Q: The target is the DNA repair protein MmcB-related protein: MPADKAAILERMENNLDLSPVDLAELSGCGPCRPEATLAICRGTARFLRSLNLACVLEFPLPSGRRADIAALGPKGEFWIIEVKSSLEDFRVDRKWQEYRQHCDRLFFSVAIEFPQEVLPPDAGLVVADAYGGQLLRPAPEHRLSAHTRKALTLRFARLAAARCHASIDPPAFAP

The starting minibinder is: GAEEMLRRVDELVEEAKNPENRPEVKKRLRPLLVDYYHASKKGVPGAAEVVKKLKAAIAEVYAL

Predicted complex (target, then binder):
């Protein structure tokens, strides 16, 4: 489990304001897949922010799975965006359909080189790089019930607040 | 054609050096990249070179 990735994301807040230097630091000497995933996440989050959506990375769902990006709009719109950095990444995920019950709209976000035709046509599609993103295909809407929306919005708000506090009051370092 | 787009990309990068033009240039570059990437997959002559230039242009303009 890449615990340092989760810790870095927690410290850097919902804003996802990761520079190319931060992305390189997160990848370290590690494989290219984590670096590519973080770059797509950065660009995707920038795109979502331009649509007035607030983002949280690695959002834990009631099912026990974690969504790559959860996005919350000003009227309670709740979207999930799943980042796929490679064809193998998509092919091994046999449960992505479960995300539909936890969002109003589901998107995949990929780099331009990703073979887009293998992605489900009944989910939205974003193309992103480290600098931004663009909507290629709108997602069908599967509106959340009022009960589920309230629960997910509360979970989103509490998680975002905890991460914001941690970025302001990080663990003390004793010499 | 592709040759004309290569010149247009250079012009867009130059326009973006003026901060007043930069936001509009940023909005235009990625849709062009998407279009030319799809064209390159279809074998349109010169499209792959345009894709390469657009990737470089996006990186350059976002560094301004």
């Amino acid at each position: 489990m890449p615990a340092d990735k989760a810790a870095i994301l927690e410290r850097m807040e919902n804003n996802l304001d990761l520079s190319p230097v931060d992305l390189a630091e997160l990848s370290g000497c590690g494989p290219c897949r984590p670096e590519a995933t973080l770059a797509i996440c950065r660009g995707t989050a920038r795109f979502l922010r331009s649509l007035n959506l607030a983002c949280v990375l690695e959002f834990p769902l009631p099912s026990g799975r974690r969504a790559d990006i959860a996005a919350l709009g000003p009227k309670g719109e709740f979207w999930i965006i799943e980042v796929k950095s490679s064809l193998e990444d998509f092919r091994v995920d046999r449960k992505w359909q479960e995300y539909r019950q936890h969002c109003d709209r589901l998107f995949f976000s990929v780099a331009i080189e990703f073979p887009q035709e293998v992605l489900p046509p009944d989910a939205g599609l974003v193309v992103a790089d480290a600098y931004g993103g663009q909507l290629l295909r709108p997602a069908p809407e599967h509106r959340l019930s009022a009960h589920t929306r309230k629960a997910l919005t509360l979970r989103f708000a509490r998680l975002a607040a905890a991460r914001c506090h941690a970025s302001i009051d990080p663990p003390a370092f004793a010499p | 054609g592709a040759e004309e787009m290569l010149r247009r990309v250079d012009e867009l990068v130059e326009e973006a050096k003026n901060p007043e033009n930069r936001p509009e240039v940023k909005k235009r570059l990625r849709p062009l990249l998407v279009d030319y990437y799809h064209a390159s997959k279809k074998g349109v002559p010169g499209a792959a070179e345009v894709v390469k230039k657009l990737k470089a242009a996006i990186a350059e303009v976002y560094a301004l």

All structures here, and all verdicts on whether a substitution strengthens, weakens or preserves binding, are computed rather than measured.

What does glutamate do in place of the binder's Tyr37, which rests on the target's Ile112?

A: It brings a large predicted loss, with no reliable binding pose. Ile112 is hydrophobic and probably suits an aromatic ring better than a charged group.

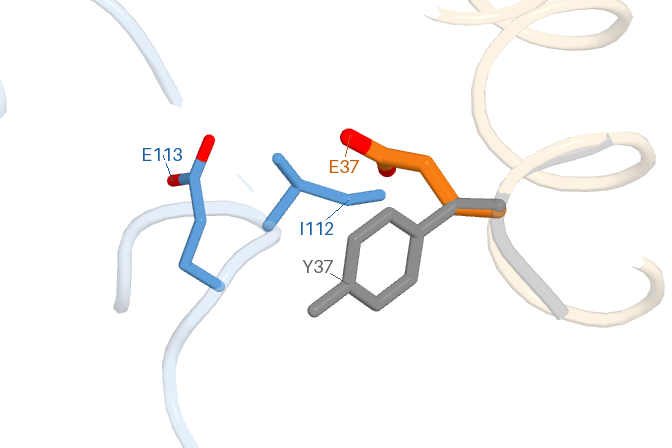
Glutamate in place of Tyr37, overlaid on the earlier pose, with the old side chain gray, the new one orange, and target residues Ile112 and Glu113 blue. Each close-up shows one of several predicted models, with close polar atoms joined by dashes; the discussion ignores those that don't recur across predictions.

Q: And lysine in place of Val34, on helix 2 against the target's Ile112 and Leu136?

A: That scores far below the starting design. The binder's placement becomes uncertain, likely because burying a charge between two hydrophobic side chains is costly.

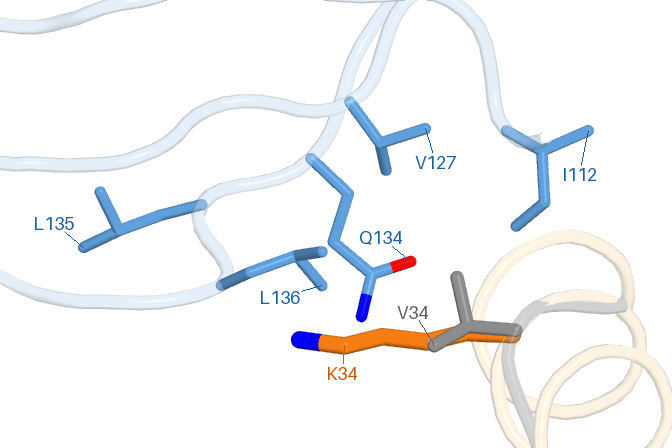
Lysine in place of Val34, overlaid on the earlier pose near target Ile112, Val127 and Leu136.

Q: On helix 3, Ile58 leans on the target's Tyr131. What about valine in its place?

A: It is expected to hurt, and no dependable pose emerges. Valine is one carbon smaller and may reach the ring less well.

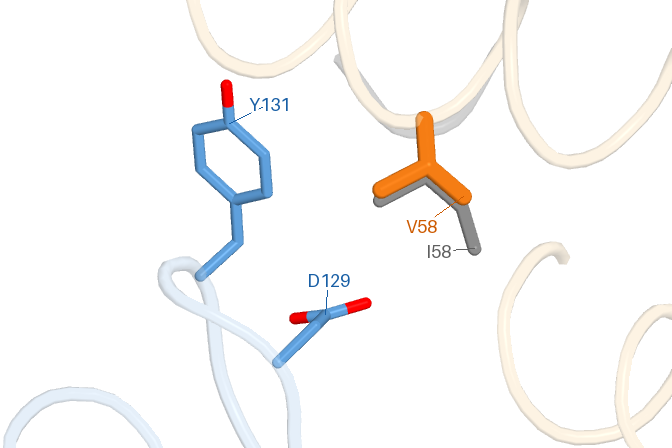
Valine in place of Ile58, near target Asp129 and Tyr131.

Q: Arg30, on helix 2, forms a salt bridge with the target's Asp129 and lies along Gly132, Gly133 and Gln134. How does threonine fare there?

A: The predicted loss is large, and the pose is unresolved. A short, neutral side chain presumably can neither replace the salt bridge nor cover that stretch of strand.

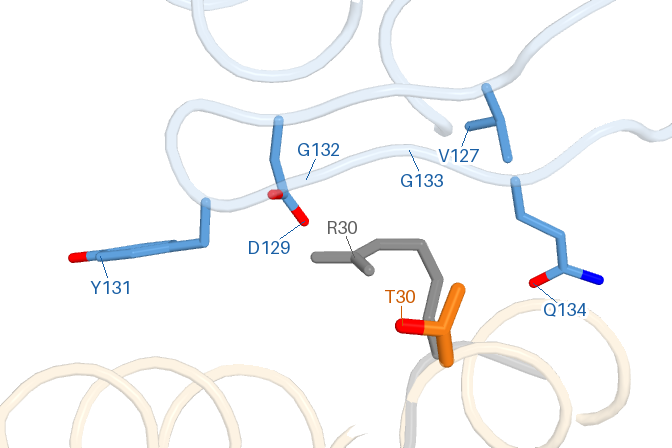
Threonine in place of Arg30, overlaid on the earlier pose near target Asp129 and Gly132 to Gln134.

Q: What about arginine in place of His38, which grazes the target's Gln116?

A: This is a predicted gain, and the variant becomes the best design so far. Arg38 only brushes the target's Gln116 and Leu136, so the contacts do little to explain why.

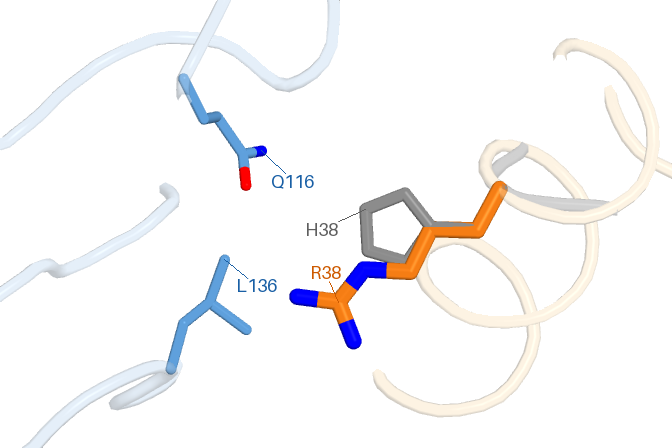
Arginine in place of His38 near target Gln116 and Leu136, with the old binder overlaid on the new pose.

Q: With Arg38 kept, what about tyrosine in place of Arg30, the partner of the target's Asp129, plus arginine in place of Lys41, which has no lasting target contact?

A: The pair is predicted to improve binding, and both are carried forward. Tyr30 lies across the target's Val127, Asp129, Gly132, Gly133 and Gln134, hydrogen bonding to Asp129 and the Gly132 backbone. Glycines leave a strand's backbone exposed, which may suit a flat ring.

Elsewhere, the binder's Val34 reaches target Val127, its Tyr62 meets target Gly132, and its Arg38 hydrogen bonds to target Gln116. Arg41 makes no steady contact, though this variant cannot separate the two substitutions' effects.

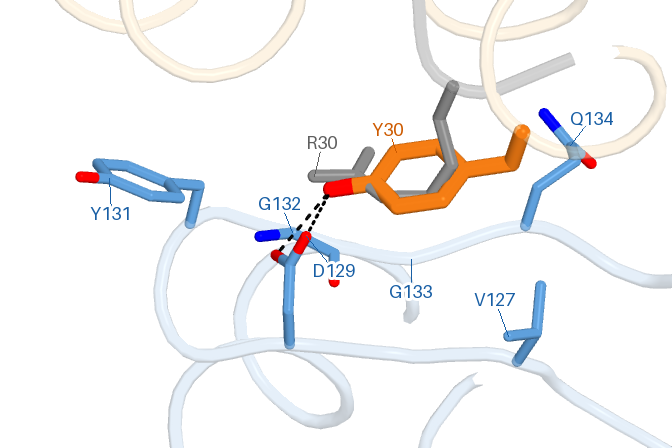
Tyrosine in place of Arg30, near target Val127, Asp129 and Gly132 to Gln134.

Q: Leu33 sits against the target's Ile112. What about tyrosine in its place, with glutamine in place of Arg38, the partner of target Gln116?

A: Together they score far below the best design so far. Both new residues keep those contacts, but the interface shifts. Among the changes, the binder's Arg41 gains a salt bridge to target Glu117, while its Lys55, Ala59 and Tyr30 lose target Glu113, Tyr131 and Val127, respectively. The bulkier ring may nudge the helices aside, but either substitution could be responsible.

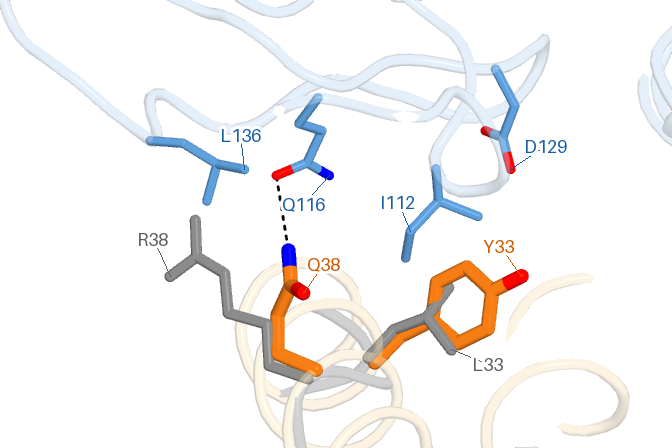
Tyrosine in place of Leu33 and glutamine in place of Arg38 near target Ile112 and Gln116, with the old binder overlaid on the new pose.

Q: And isoleucine in place of Val9, on helix 1, with no steady hold on the target?

A: Predicted binding is about the same, so valine stays. Isoleucine makes no steady contact either, as fits a mild change away from the interface.

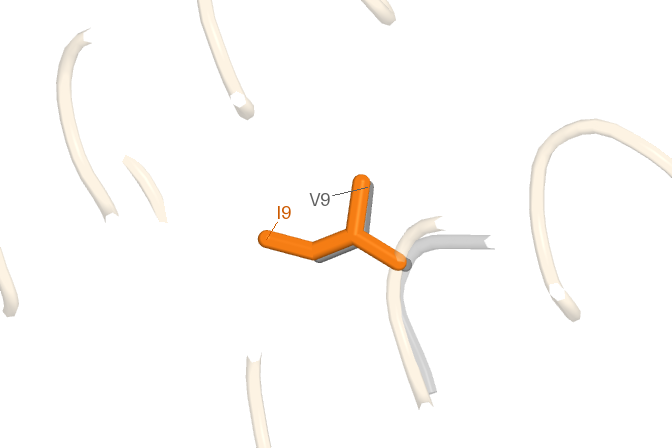
Isoleucine in place of Val9, with no target residue close enough to draw.

Q: What about glycine in place of Tyr30, which covers the target strand around Gly132, plus phenylalanine in place of Tyr37, which touches target Ile112 and Glu113?

A: They are expected to hurt badly, leaving no trustworthy pose. Glycine removes the ring and its hydrogen bonds and tends to destabilize helices, though the hydroxyl lost at position 37 may matter too.

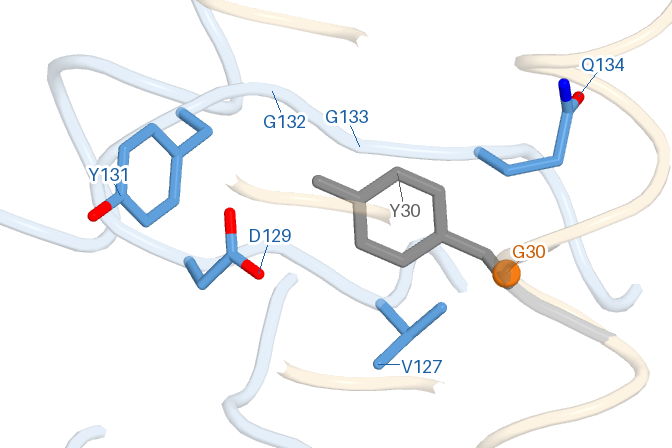
Glycine in place of Tyr30, overlaid on the earlier pose near target Asp129 and Gly132 to Gln134.

Q: Lys27 skims the target's Gln134. What about proline in its place, with leucine in place of Arg38, which bonds to target Gln116?

A: The variant scores about level with the best design so far and is not kept. Pro27 still skims Gln134, Leu38 makes no lasting contact, and the binder's Val34 loses target Ile112. This suggests the Gln116 hydrogen bond is dispensable, unless proline offsets its loss.

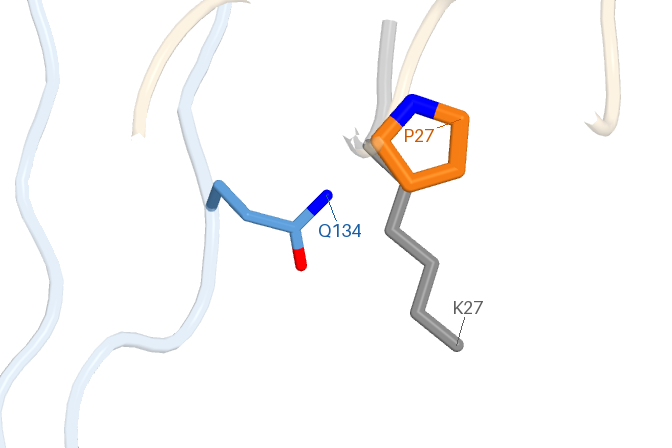
Proline in place of Lys27, near target Gln134.

Q: How about threonine in place of Ala59, on helix 3 against the target's Tyr131?

A: It is predicted to impair binding severely. Thr59 still touches Tyr131, so the contacts offer no explanation. Threonine branches right beside the backbone, which may fit this helical site poorly.

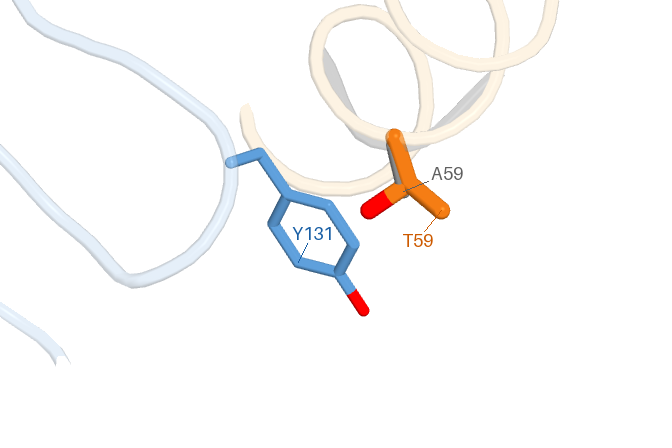
Threonine in place of Ala59, near target Tyr131.

Q: And lysine in place of Pro31, which rests on the target's Gln134?

A: That is expected to help, and Lys31 joins the best design so far. It only grazes the target's Leu135, and the binder's Val34 loses target Val127, so added contact is an unlikely cause. Removing proline may let helix 2 take a more favorable shape.

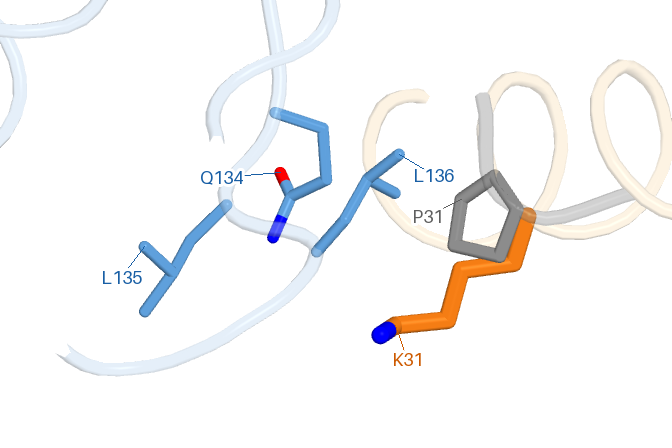
Lysine in place of Pro31, near target Gln134, Leu135 and Leu136.

Q: What about serine in place of Tyr30, which hydrogen bonds to the target's Asp129 and Gly132?

A: A large predicted loss follows, with no convincing pose. Serine keeps a hydroxyl but is probably too short to deliver it or to cover the strand.

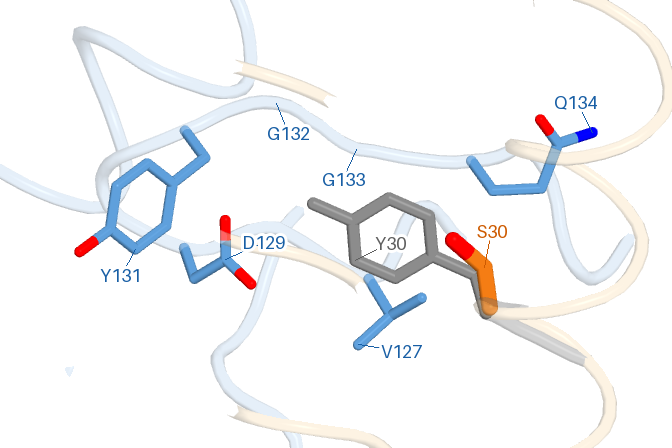
Serine in place of Tyr30, overlaid on the earlier pose near target Asp129 and Gly132 to Gln134.

Q: What of tryptophan in place of Val34, against target Ile112 and Leu136, plus methionine in place of Lys55, which forms a salt bridge with target Glu113?

A: This variant scores far below the best design so far and cannot be placed reliably. Tryptophan may overcrowd the hydrophobic patch, and methionine cannot form the salt bridge. Either or both could account for the loss.

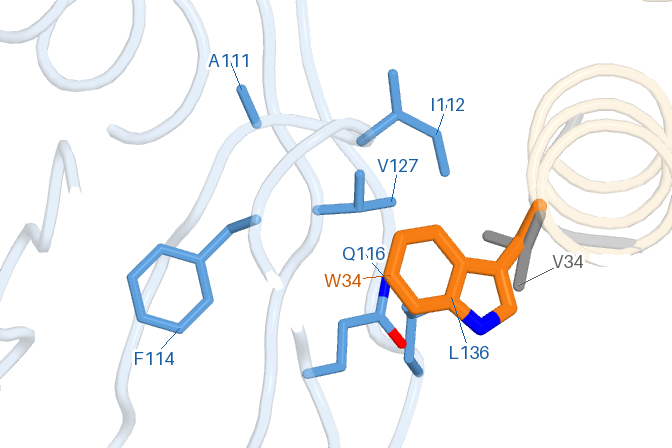
Tryptophan in place of Val34, overlaid on the earlier pose near target Ile112, Val127 and Leu136.

Q: What if arginine returns in place of Tyr30, over the target's Asp129 and Gly132 to Gln134?

A: The predicted loss is large. Arg30 forms a salt bridge with Asp129 and bonds to the Gly132 backbone, but misses Gln134. The binder's Lys27 also loses Gln134, and its Arg38 loses the bond to target Gln116. This isolates tyrosine's advantage and suggests that the ring's coverage matters more than charge pairing.

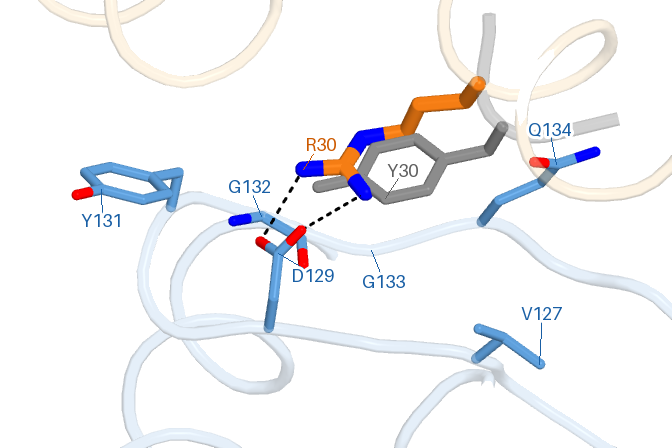
Arginine in place of Tyr30, near target Asp129 and Gly132 to Gln134.

Q: And glutamate in place of Ala59, against the target's Tyr131?

A: Little change is predicted, so alanine stays. Glu59 keeps the contact and adds a hydrogen bond to Tyr131. Since a longer side chain is tolerated, threonine's problem is more likely branching than size.

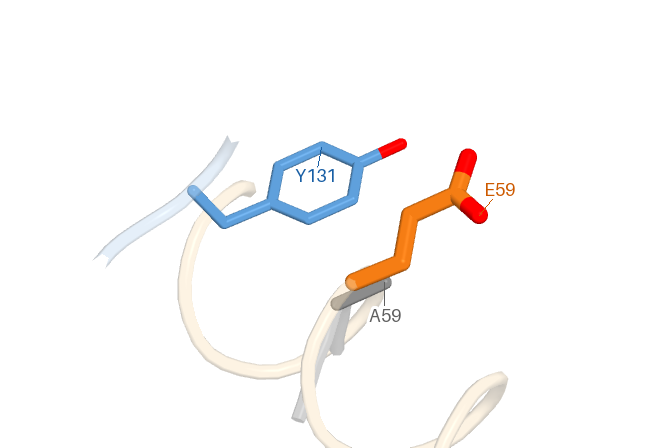
Glutamate in place of Ala59, near target Tyr131.

Q: Which design is best overall?

A: The one carrying Tyr30, Lys31, Arg38 and Arg41 scores far above the start and has a confidently predicted interface: GAEEMLRRVDELVEEAKNPENRPEVKKRLYKLLVDYYRASRKGVPGAAEVVKKLKAAIAEVYAL

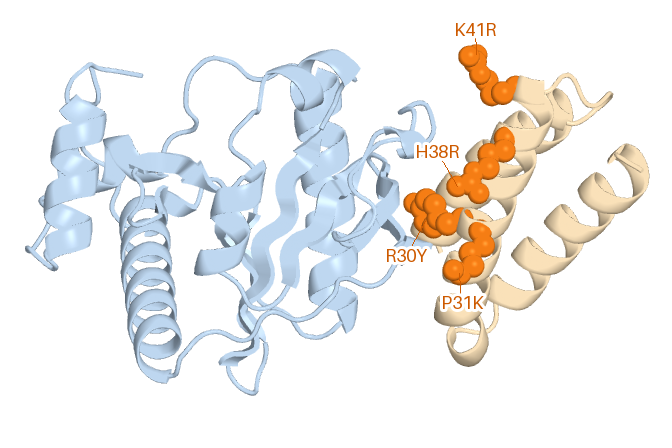
The final complex, with the target pale blue, the binder pale orange, and side chains that differ from the start as orange spheres.

Q: What does this target want from a binder?

A: On helix 2, the predictions favor tyrosine at position 30, covering the target's glycine pair and hydrogen bonding to Asp129. Beside it, the binder's Leu33, Val34 and Tyr37 give hydrophobic cover to target Ile112, with Val34 also reaching Leu136. Lysine is preferred to proline at 31, and arginine to histidine at 38.

On helix 3, the favored design sets Ile58, Ala59 and Tyr62 against target Tyr131 and pairs Lys55 with target Glu113, though the separate worth of Lys55 and Tyr62 is untested.

The predictions argue against small residues or arginine at binder position 30, lysine at 34, glutamate at 37, valine at 58 and threonine at 59. Bulky rings at 33 and 34 are also suspect, but that evidence comes only from paired substitutions.